# Fitting a minibinder to elongation factor P hydroxylase

This site on Marinomonas elongation factor P hydroxylase posed a problem of mixed chemistry. Hydrophobic side chains lay among acids and arginines, so a binder had to cover greasy surface without stranding the neighboring charges. All structures and binding effects here were computed, and none was measured.

Target sequence: MLTAKQLVEAFDACFQSNFNTLLVSGADEPLYVPATKTHPALLYFRLDYPSSALHEISHWCIAGEERRKLEDYGYWYEPDTRTEEQQRLFETVEVKPQAVECLFHWAAGMTFRVSVDNLALPEYDASVFERAVYEQVKRYLMSGLPQRAFTFSQYLLAMRCQDTDFNRYMNQQYENNCR

Starting binder, 73 residues: MTPRDLLKAAVRFLRREVGVEPSREDLRKYRRAPYRSRLAVVFEIFEKLQRAYPEKFARFMERLLERAERENQ

The two are predicted to dock like this:
């Protein structure tokens, strides 16, 4: 399993030069600061948790160019009290980022579970969302990942498993975890 | 589907189905919100719309959910 330090090193190796972006550990809350003339873009993740790093990186990989020009300060975050309909919409927004996050977890040698993050719905059945995420993982494996997500997941796998074919590895992980 | 897509759908609902302009304050709050908080701001707007236009909003939400879930297939 890869450590937070290794994830920082991998992210910077993949994206420092081409995207002028660095991954930074140790924040109390996630934060994204766009680049300026004097510093690169900074993508902060919470403390030293590898899963927190992969979560932020997955969202960054999905983020379009315009979104990456904006600051994202986590201290404005409100607790999530979504209704069931709001939860279903939240899940539709989260399918692609969590599918990417799943592939990052497997590349890093970590297990993955979907994140619903809603204590207001204790009897909510997440199985529909979980299935949608894994179907999206399958679509990515068949048709290709977003470019930054492919670059990073391939780099992570290479750090752990020299000479391992990316597609073969990820399809094996899919079969082991999803059917 | 993104938080911006959901906001755009709400704006379209207000203009086309209700016949009013969206609240400028609500749009400003969305633009100024941290990115990870933007979905929560959209849901606050949805709650206002549900209270103000309960029957029209119920139909809008049903259509929006059908569209969003179809996009994930």
């Amino acid at each position: 399993m890869l450590t937070a330090k290794q994830l920082v090193e991998a992210f910077d190796a993949c994206f420092q030069s081409n995207f002028n972006t660095l991954l930074v550990s140790g924040a109390d809350e996630p934060l994204y600061v766009p680049a300026t003339k004097t510093h690169p873009a900074l993508l902060y993740f919470r403390l030293d948790y590898p899963s927190s790093a992969l979560h932020e990186i997955s969202h960054w990989c999905i983020a379009g160019e315009e979104r990456r020009k904006l600051e994202d300060y986590g201290y404005w975050y409100e607790p999530d009290t979504r209704t069931e309909e709001q939860q279903r919409l939240f899940e539709t927004v989260e399918v692609k980022p969590q599918a990417v996050e799943c592939l990052f977890h497997w590349a890093a040698g970590m297990t993955f579970r979907v994140s619903v993050d809603n204590l207001a719905l204790p009897e909510y059945d997440a199985s529909v969302f979980e299935r949608a995420v894994y179907e999206q993982v399958k679509r990515y494996l068949m048709s290709g990942l977003p470019q930054r997500a492919f670059t990073f997941s391939q780099y992570l796998l290479a750090m752990r498993c020299q000479d391992t074919d990316f597609n073969r590895y990820m399809n094996q992980q899919y079969e082991n975890n999803c059917r | 589907m993104t938080p911006r897509d959901l906001l755009k759908a709400a704006v379209r609902f207000l203009r086309r189905e209700v016949g009013v302009e969206p609240s400028r304050e609500d749009l400003r709050k969305y633009r100024r919100a941290p990115y990870r908080s933007r979905l929560a701001v959209v849901f606050e707007i949805f709650e206002k719309l549900q209270r103000a236009y309960p029957e029209k909003f119920a139909r809008f939400m049903e259509r929006l959910l059908e569209r969003a879930e179809r996009e994930n297939q």

Each design was made from the incumbent, the best binder up to that point, and compared with it. Substituted residues always belong to the binder, and the residues they touched belong to the target.

## 1. Tyr35 to Lys, Leu65 to Tyr, Asn72 to Trp

Tyr35, in a binder loop, lay against Arg67. In helix 4, Leu65 touched Glu85, Arg88 and Leu89, while Asn72 met Val95 and made a backbone hydrogen bond with Arg139. These substitutions gave much looser predicted binding. No reliable pose emerged, though lysine beside the target's arginine may have been repulsive.

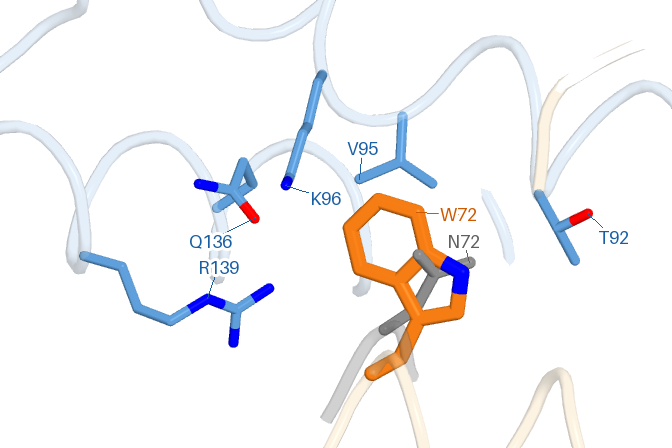
Asn72 to Trp, overlaid on the earlier pose near target Val95 and Arg139, with the old side chain gray, the new one orange and target residues blue. In every panel, a dashed line is a polar contact in that particular model; the text follows the consensus of the predictions, so the two can differ.

## 2. Tyr35 to Arg, Phe43 to Trp, Gln73 to Val

Tyr35 touched Arg67, Phe43 in helix 3 rested on Arg82, Gln86 and Leu89, and Gln73 grazed Arg139. Carrying these substitutions, the binder was predicted to be severely impaired. Its placement was uncertain; a positive charge at 35 and extra bulk at 43 were both suspects.

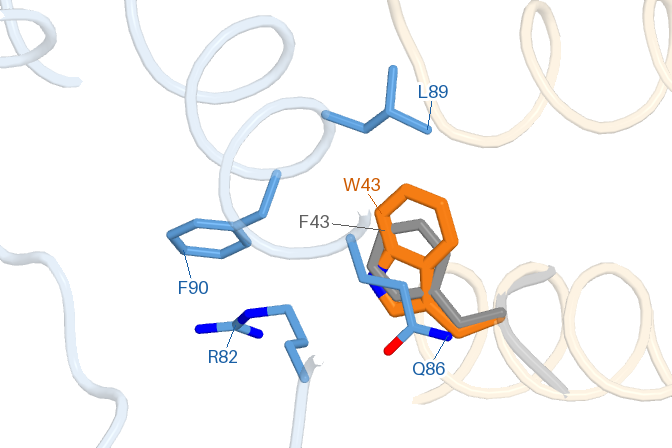
Phe43 to Trp, overlaid on the earlier pose by target Arg82, Gln86, Leu89 and Phe90.

## 3. Pro34 to Leu, Tyr35 to Met, Phe46 to Trp

Pro34 lay against Asp72 and Tyr73, Tyr35 against Arg67, and Phe46 against Leu89. The modelled interface was plausibly far less stable afterward, with no dependable pose. Position 35 had again lost its ring, but the other substitutions could equally have been responsible.

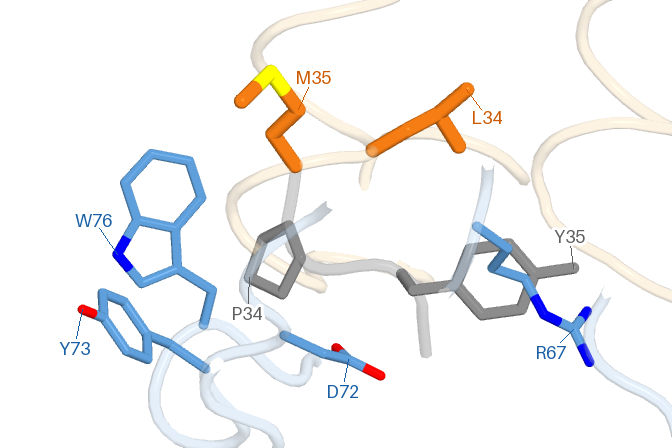
Pro34 to Leu and Tyr35 to Met, overlaid on the earlier pose near target Arg67, Asp72 and Tyr73.

## 4. Arg32 to Leu, Met61 to Arg, Glu69 to Trp

Arg32 had no lasting contact, Met61 touched Glu85 and Leu89, and Glu69 formed a salt bridge with Arg88. Predicted binding deteriorated. The pose was unresolved, but tryptophan could not have preserved that charge pair.

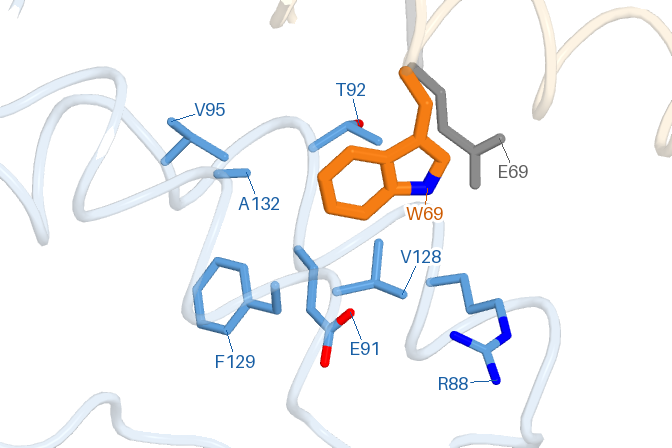
Glu69 to Trp near target Arg88, Glu91 and Thr92.

## 5. Arg32 to Tyr, Pro34 to Glu, Asn72 to Tyr

Arg32 was free of steady contacts, Pro34 bordered Asp72 and Tyr73, and Asn72 reached Val95 and Arg139. Introducing this set loosened predicted binding greatly and left no trustworthy pose. Glutamate at 34 may have been repelled by the target's Asp72.

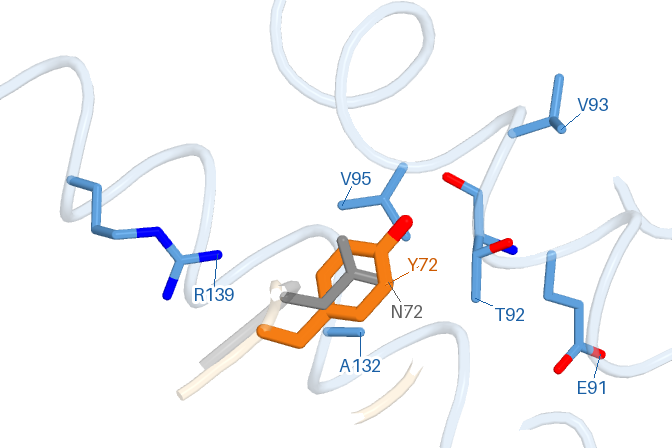
Asn72 to Tyr near target Thr92, Val95 and Arg139.

## 6. Pro3 to Ile, Leu6 to Val, Glu69 to Arg

In helix 1, Pro3 covered Val93 and Leu6 touched Leu89; Glu69 paired with Arg88. Relative to the incumbent, this binder was heavily impaired in computed binding and could not be placed with confidence. Turning a salt bridge into a meeting of like charges was a likely contributor.

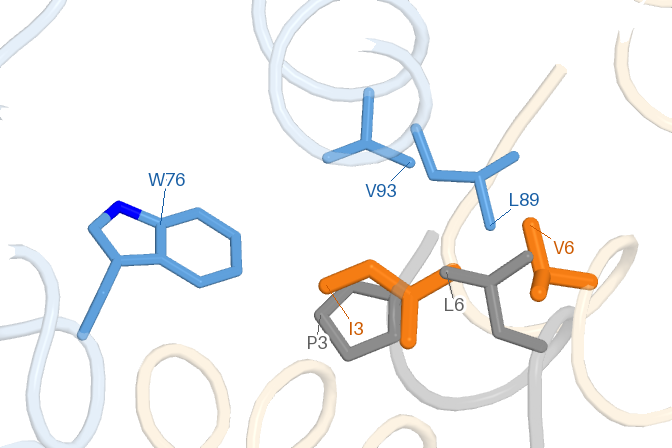
Pro3 to Ile and Leu6 to Val near target Leu89 and Val93.

## 7. Met61 to Asn

Met61 lay across Glu85 and Leu89. After this lone substitution, the interface was predicted to be far less stable, and no firm pose remained. Asparagine is short, polar and a poor helix former, so it may have weakened both the packing and helix 4 itself.

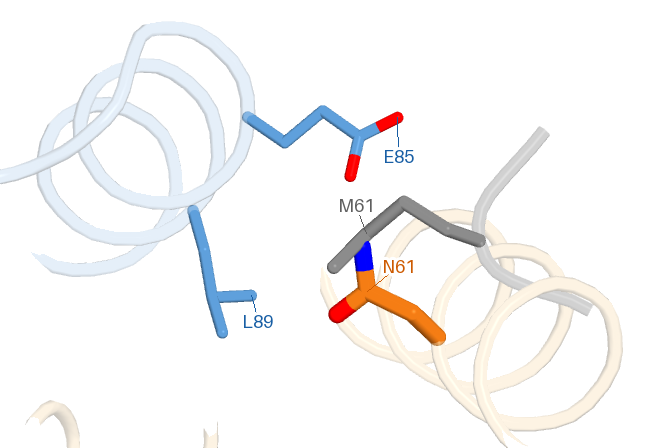
Met61 to Asn beside target Glu85 and Leu89.

## 8. Met1 to His, Arg32 to Lys, Asn72 to Asp

Met1 brushed Thr92 and Val93, Arg32 held no steady contact, and Asn72 touched Val95 and Arg139. Modelled binding deteriorated sharply. Without a credible pose, the cause stayed unclear.

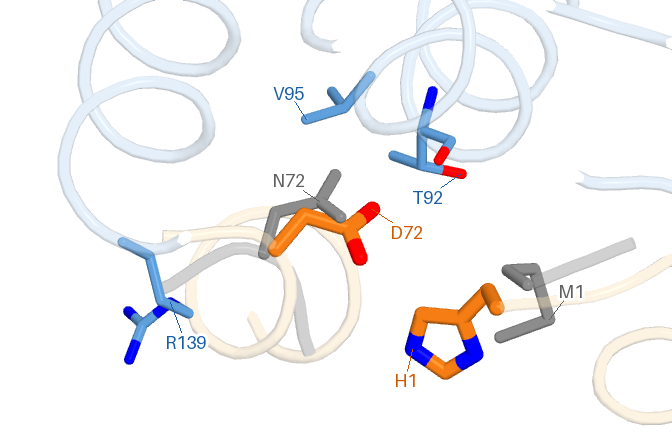
Met1 to His and Asn72 to Asp near target Thr92, Val95 and Arg139.

## 9. Tyr30 to Phe, Pro34 to Gly, Asn72 to Leu

Tyr30 made no persistent contact, Pro34 rested on Asp72 and Tyr73, and Asn72 met Val95 and Arg139. Together the substitutions gave much tighter predicted binding, and this design became the incumbent.

Leu72 settled on Thr92, Val128 and Ala132, a largely nonpolar patch suited to an aliphatic side chain. Phe30 only grazed Arg67, and Gly34 skimmed Leu70, Glu71 and Asp72. The binder's Tyr35 gained Tyr32, His59 and Trp60, although its Arg36 lost a salt bridge to Asp72. Glycine may have freed the loop to seat that ring, but no substitution was tested alone.

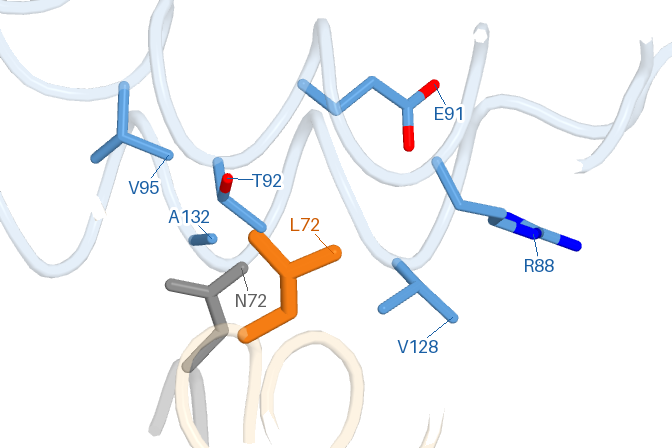
Asn72 to Leu, with the old binder overlaid on the new pose, near target Thr92, Val128 and Ala132.

## 10. Thr2 to Phe, Arg32 to Tyr, Ala68 to Leu

Thr2 lightly touched Val93, Arg32 grazed Leu70, and Ala68 skimmed Leu89 and Thr92. With these substitutions, the binder was predicted to be badly impaired, and its pose became uncertain. Larger side chains at 2 and 68 may have crowded the target helix.

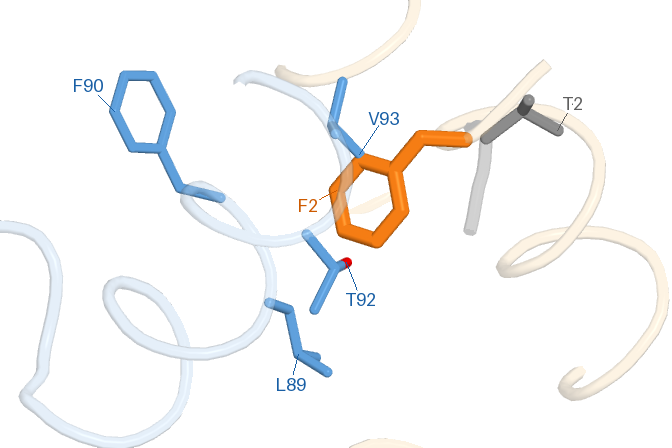
Thr2 to Phe, overlaid on the earlier pose near target Leu89, Thr92 and Val93.

## 11. Leu6 to Ile, Tyr35 to Phe, Glu47 to Asp

Leu6 touched Leu89, and Glu47 hydrogen-bonded to Gln86. Tyr35 sat among Tyr32, His59, Trp60, Ala63 and Arg67, with a backbone hydrogen bond to Asp72. The resulting interface was plausibly more stable in the prediction, and all three substitutions were kept.

Phe35 retained the ring's packing partners without the backbone bond, suggesting that this aromatic pocket did not need a hydroxyl. Ile6 and Asp47 made only glancing contacts, so the contacts did not readily explain the gain.

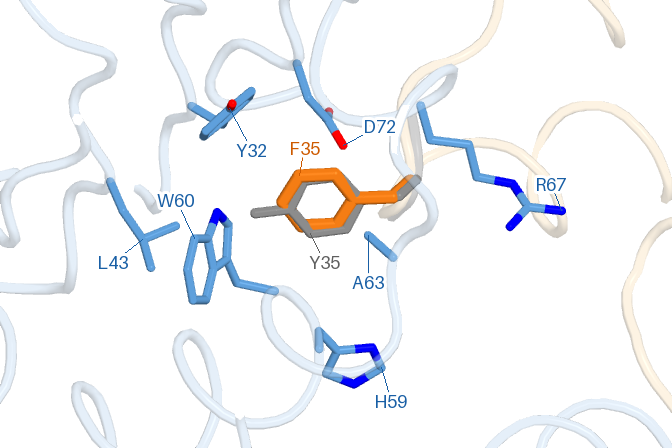
Tyr35 to Phe among target Tyr32, His59, Trp60, Ala63 and Arg67.

## 12. Leu65 to Tyr, Glu69 to Gln, Leu72 to Ser

Along helix 4, Leu65 touched Glu85, Arg88 and Leu89, Glu69 paired with Arg88, and Leu72 covered Thr92, Val128 and Ala132. Predicted binding deteriorated greatly. Tyr65 kept only Arg88, while Gln69 and Ser72 lost steady contact. Giving up a salt bridge and a hydrophobic contact together probably loosened this helix's grip.

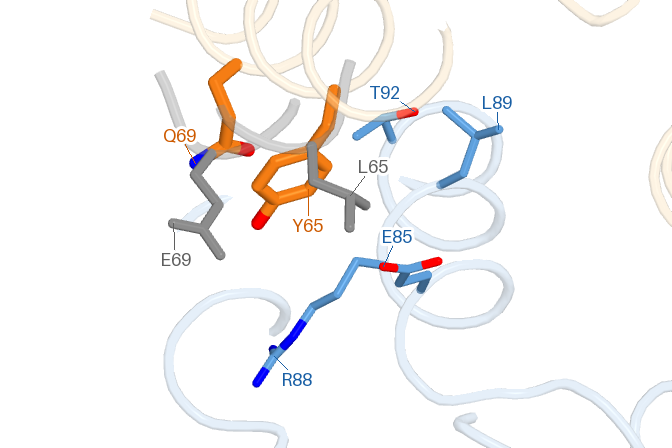
Leu65 to Tyr and Glu69 to Gln near target Glu85, Arg88 and Leu89.

## 13. Leu65 to Lys

Leu65 lay on Glu85, Arg88 and Leu89. Introducing lysine alone gave far tighter predicted binding and a new incumbent.

Lys65 ran along Glu84, Glu85 and Arg88 and formed a salt bridge with Glu84. Its carbon chain apparently preserved packing while its amine served an acid that leucine could not. Elsewhere, the binder's Arg31 and Ala33 gained backbone hydrogen bonds with Arg67, and its Ile6 closed on Leu89 as Phe46 and Met61 left that residue.

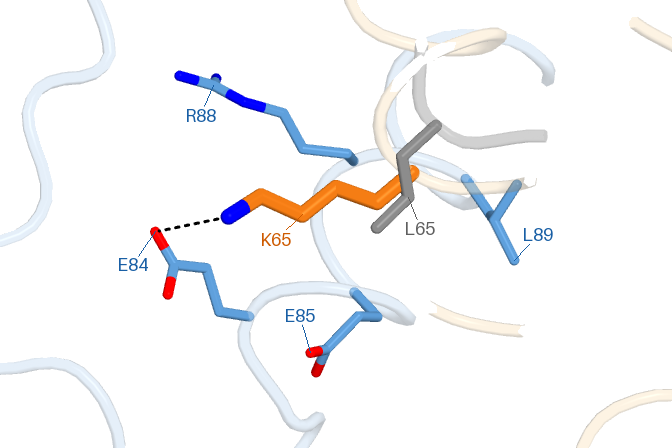
Leu65 to Lys beside target Glu84, Glu85, Arg88 and Leu89.

## 14. Met1 to Tyr, Arg31 to Gln, Ala33 to Met

Met1 rested on Thr92, while Arg31 and Ala33 made backbone hydrogen bonds with Arg67. So substituted, the binder was strongly impaired in modelled binding. Tyr1 added Leu89, but Gln31 and Met33 lost those bonds and merely brushed Leu70. The binder's Phe35 also left Tyr32 and His59, suggesting a displaced loop.

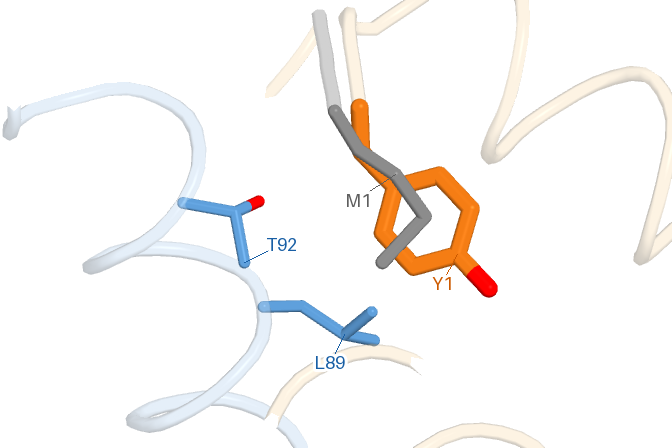
Met1 to Tyr near target Leu89 and Thr92.

## 15. Arg31 to Asn

Arg31 held Arg67 through a backbone hydrogen bond. The computed interface was plausibly as stable as before, and the incumbent stayed. Asn31 kept the bond, which evidently did not require an arginine side chain.

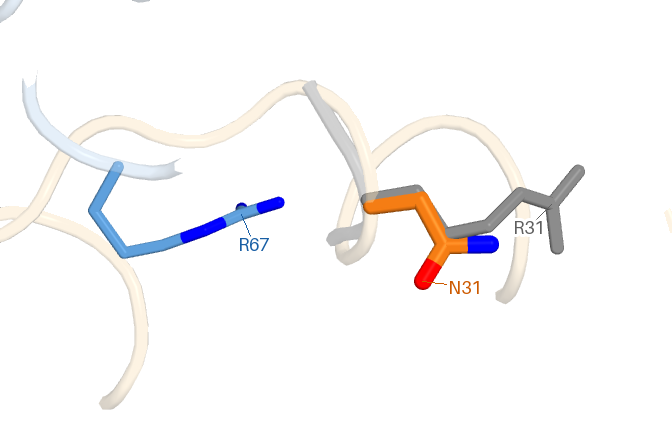
Arg31 to Asn beside target Arg67.

## 16. Arg31 to Thr, Ser37 to Thr, Phe43 to Asn

Arg31 bonded to Arg67, Ser37 hydrogen-bonded to Asp72 and touched Tyr75, and Phe43 covered Arg82, Gln86 and Leu89. Predicted binding deteriorated steeply. Thr31 and Thr37 kept their backbone bonds, but Thr37 lost serine's additional bond to Asp72. Asn43 touched only Tyr77. Losing the ring's broad packing was a likely, though unisolated, cause.

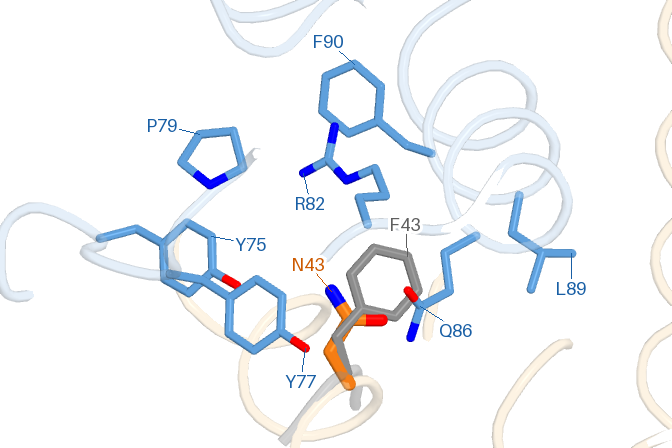
Phe43 to Asn near target Tyr77, Arg82, Gln86 and Leu89.

## 17. Ala40 to Phe

Ala40 in helix 3 touched Tyr77. With phenylalanine introduced, predicted binding held steady, and the substitution was not kept. Phe40 reached Tyr75 and Pro79 as well as Tyr77, so there seemed to be room for a ring but little reward.

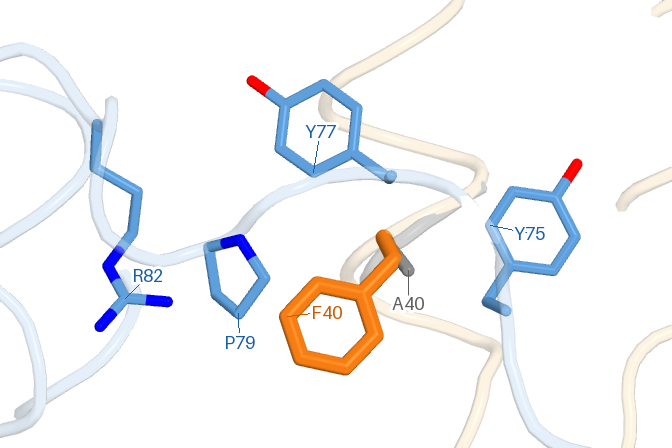
Ala40 to Phe near target Tyr75, Tyr77 and Pro79.

## 18. Met1 to Asn, Arg38 to Gln, Leu39 to Ala

Met1 touched Thr92, Arg38 lay against the like-charged Arg67, and Leu39 covered Phe90 and Val93. Against the incumbent, this binder was predicted to be greatly impaired. Gln38 hydrogen-bonded to Arg67, but Asn1 and Ala39 barely reached the target. Lost hydrophobic packing probably outweighed any relief of repulsion.

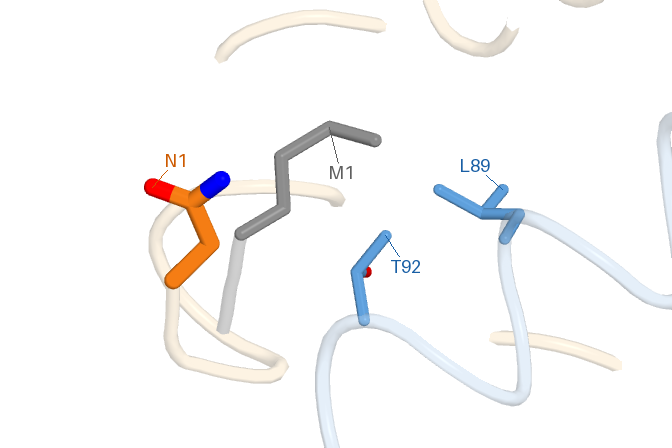
Met1 to Asn near target Leu89 and Thr92.

## What the predictions favored

Design 13 was the best overall, with a confidently modelled interface and far better predicted binding than the start. It carried Leu6 to Ile, Tyr30 to Phe, Pro34 to Gly, Tyr35 to Phe, Glu47 to Asp, Leu65 to Lys and Asn72 to Leu.

Final binder: MTPRDILKAAVRFLRREVGVEPSREDLRKFRRAGFRSRLAVVFEIFDKLQRAYPEKFARFMERLKERAERELQ

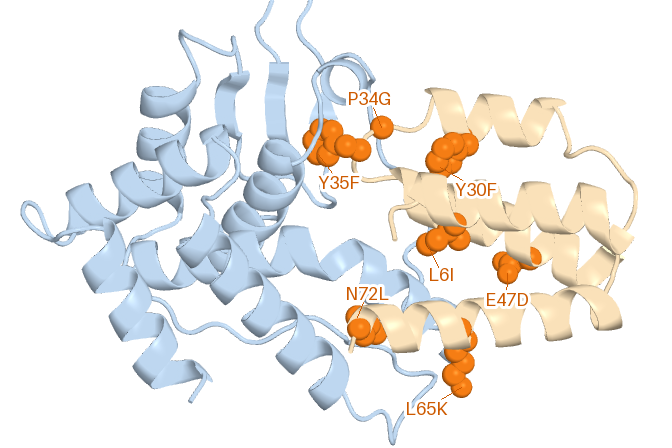
The final complex, with the target pale blue, the binder pale orange and side chains that differ from the start as orange spheres.

The predictions favored an aromatic ring at binder position 35, in the pocket lined by the target's Tyr32, His59 and Trp60, with glycine just before it. They favored hydrophobic coverage by the binder's Leu39 and Phe43 around target Leu89, Phe90 and Val93, and by its Leu72 on Val128 and Ala132. Binder Arg36 paired with Glu56 and Ser37 bonded to Asp72. Helix 4 matched the target's charges, with Lys65 facing Glu84 and Glu69 facing Arg88.

Single substitutions gave the firmest guidance: prefer lysine to leucine at 65, avoid asparagine at 61, and expect little from asparagine at 31 or phenylalanine at 40. More tentatively, the combined substitutions argued against a positive charge at 35, removing the acid at 69, shrinking 39 or 43, and placing bulky aromatic or small polar side chains at 72.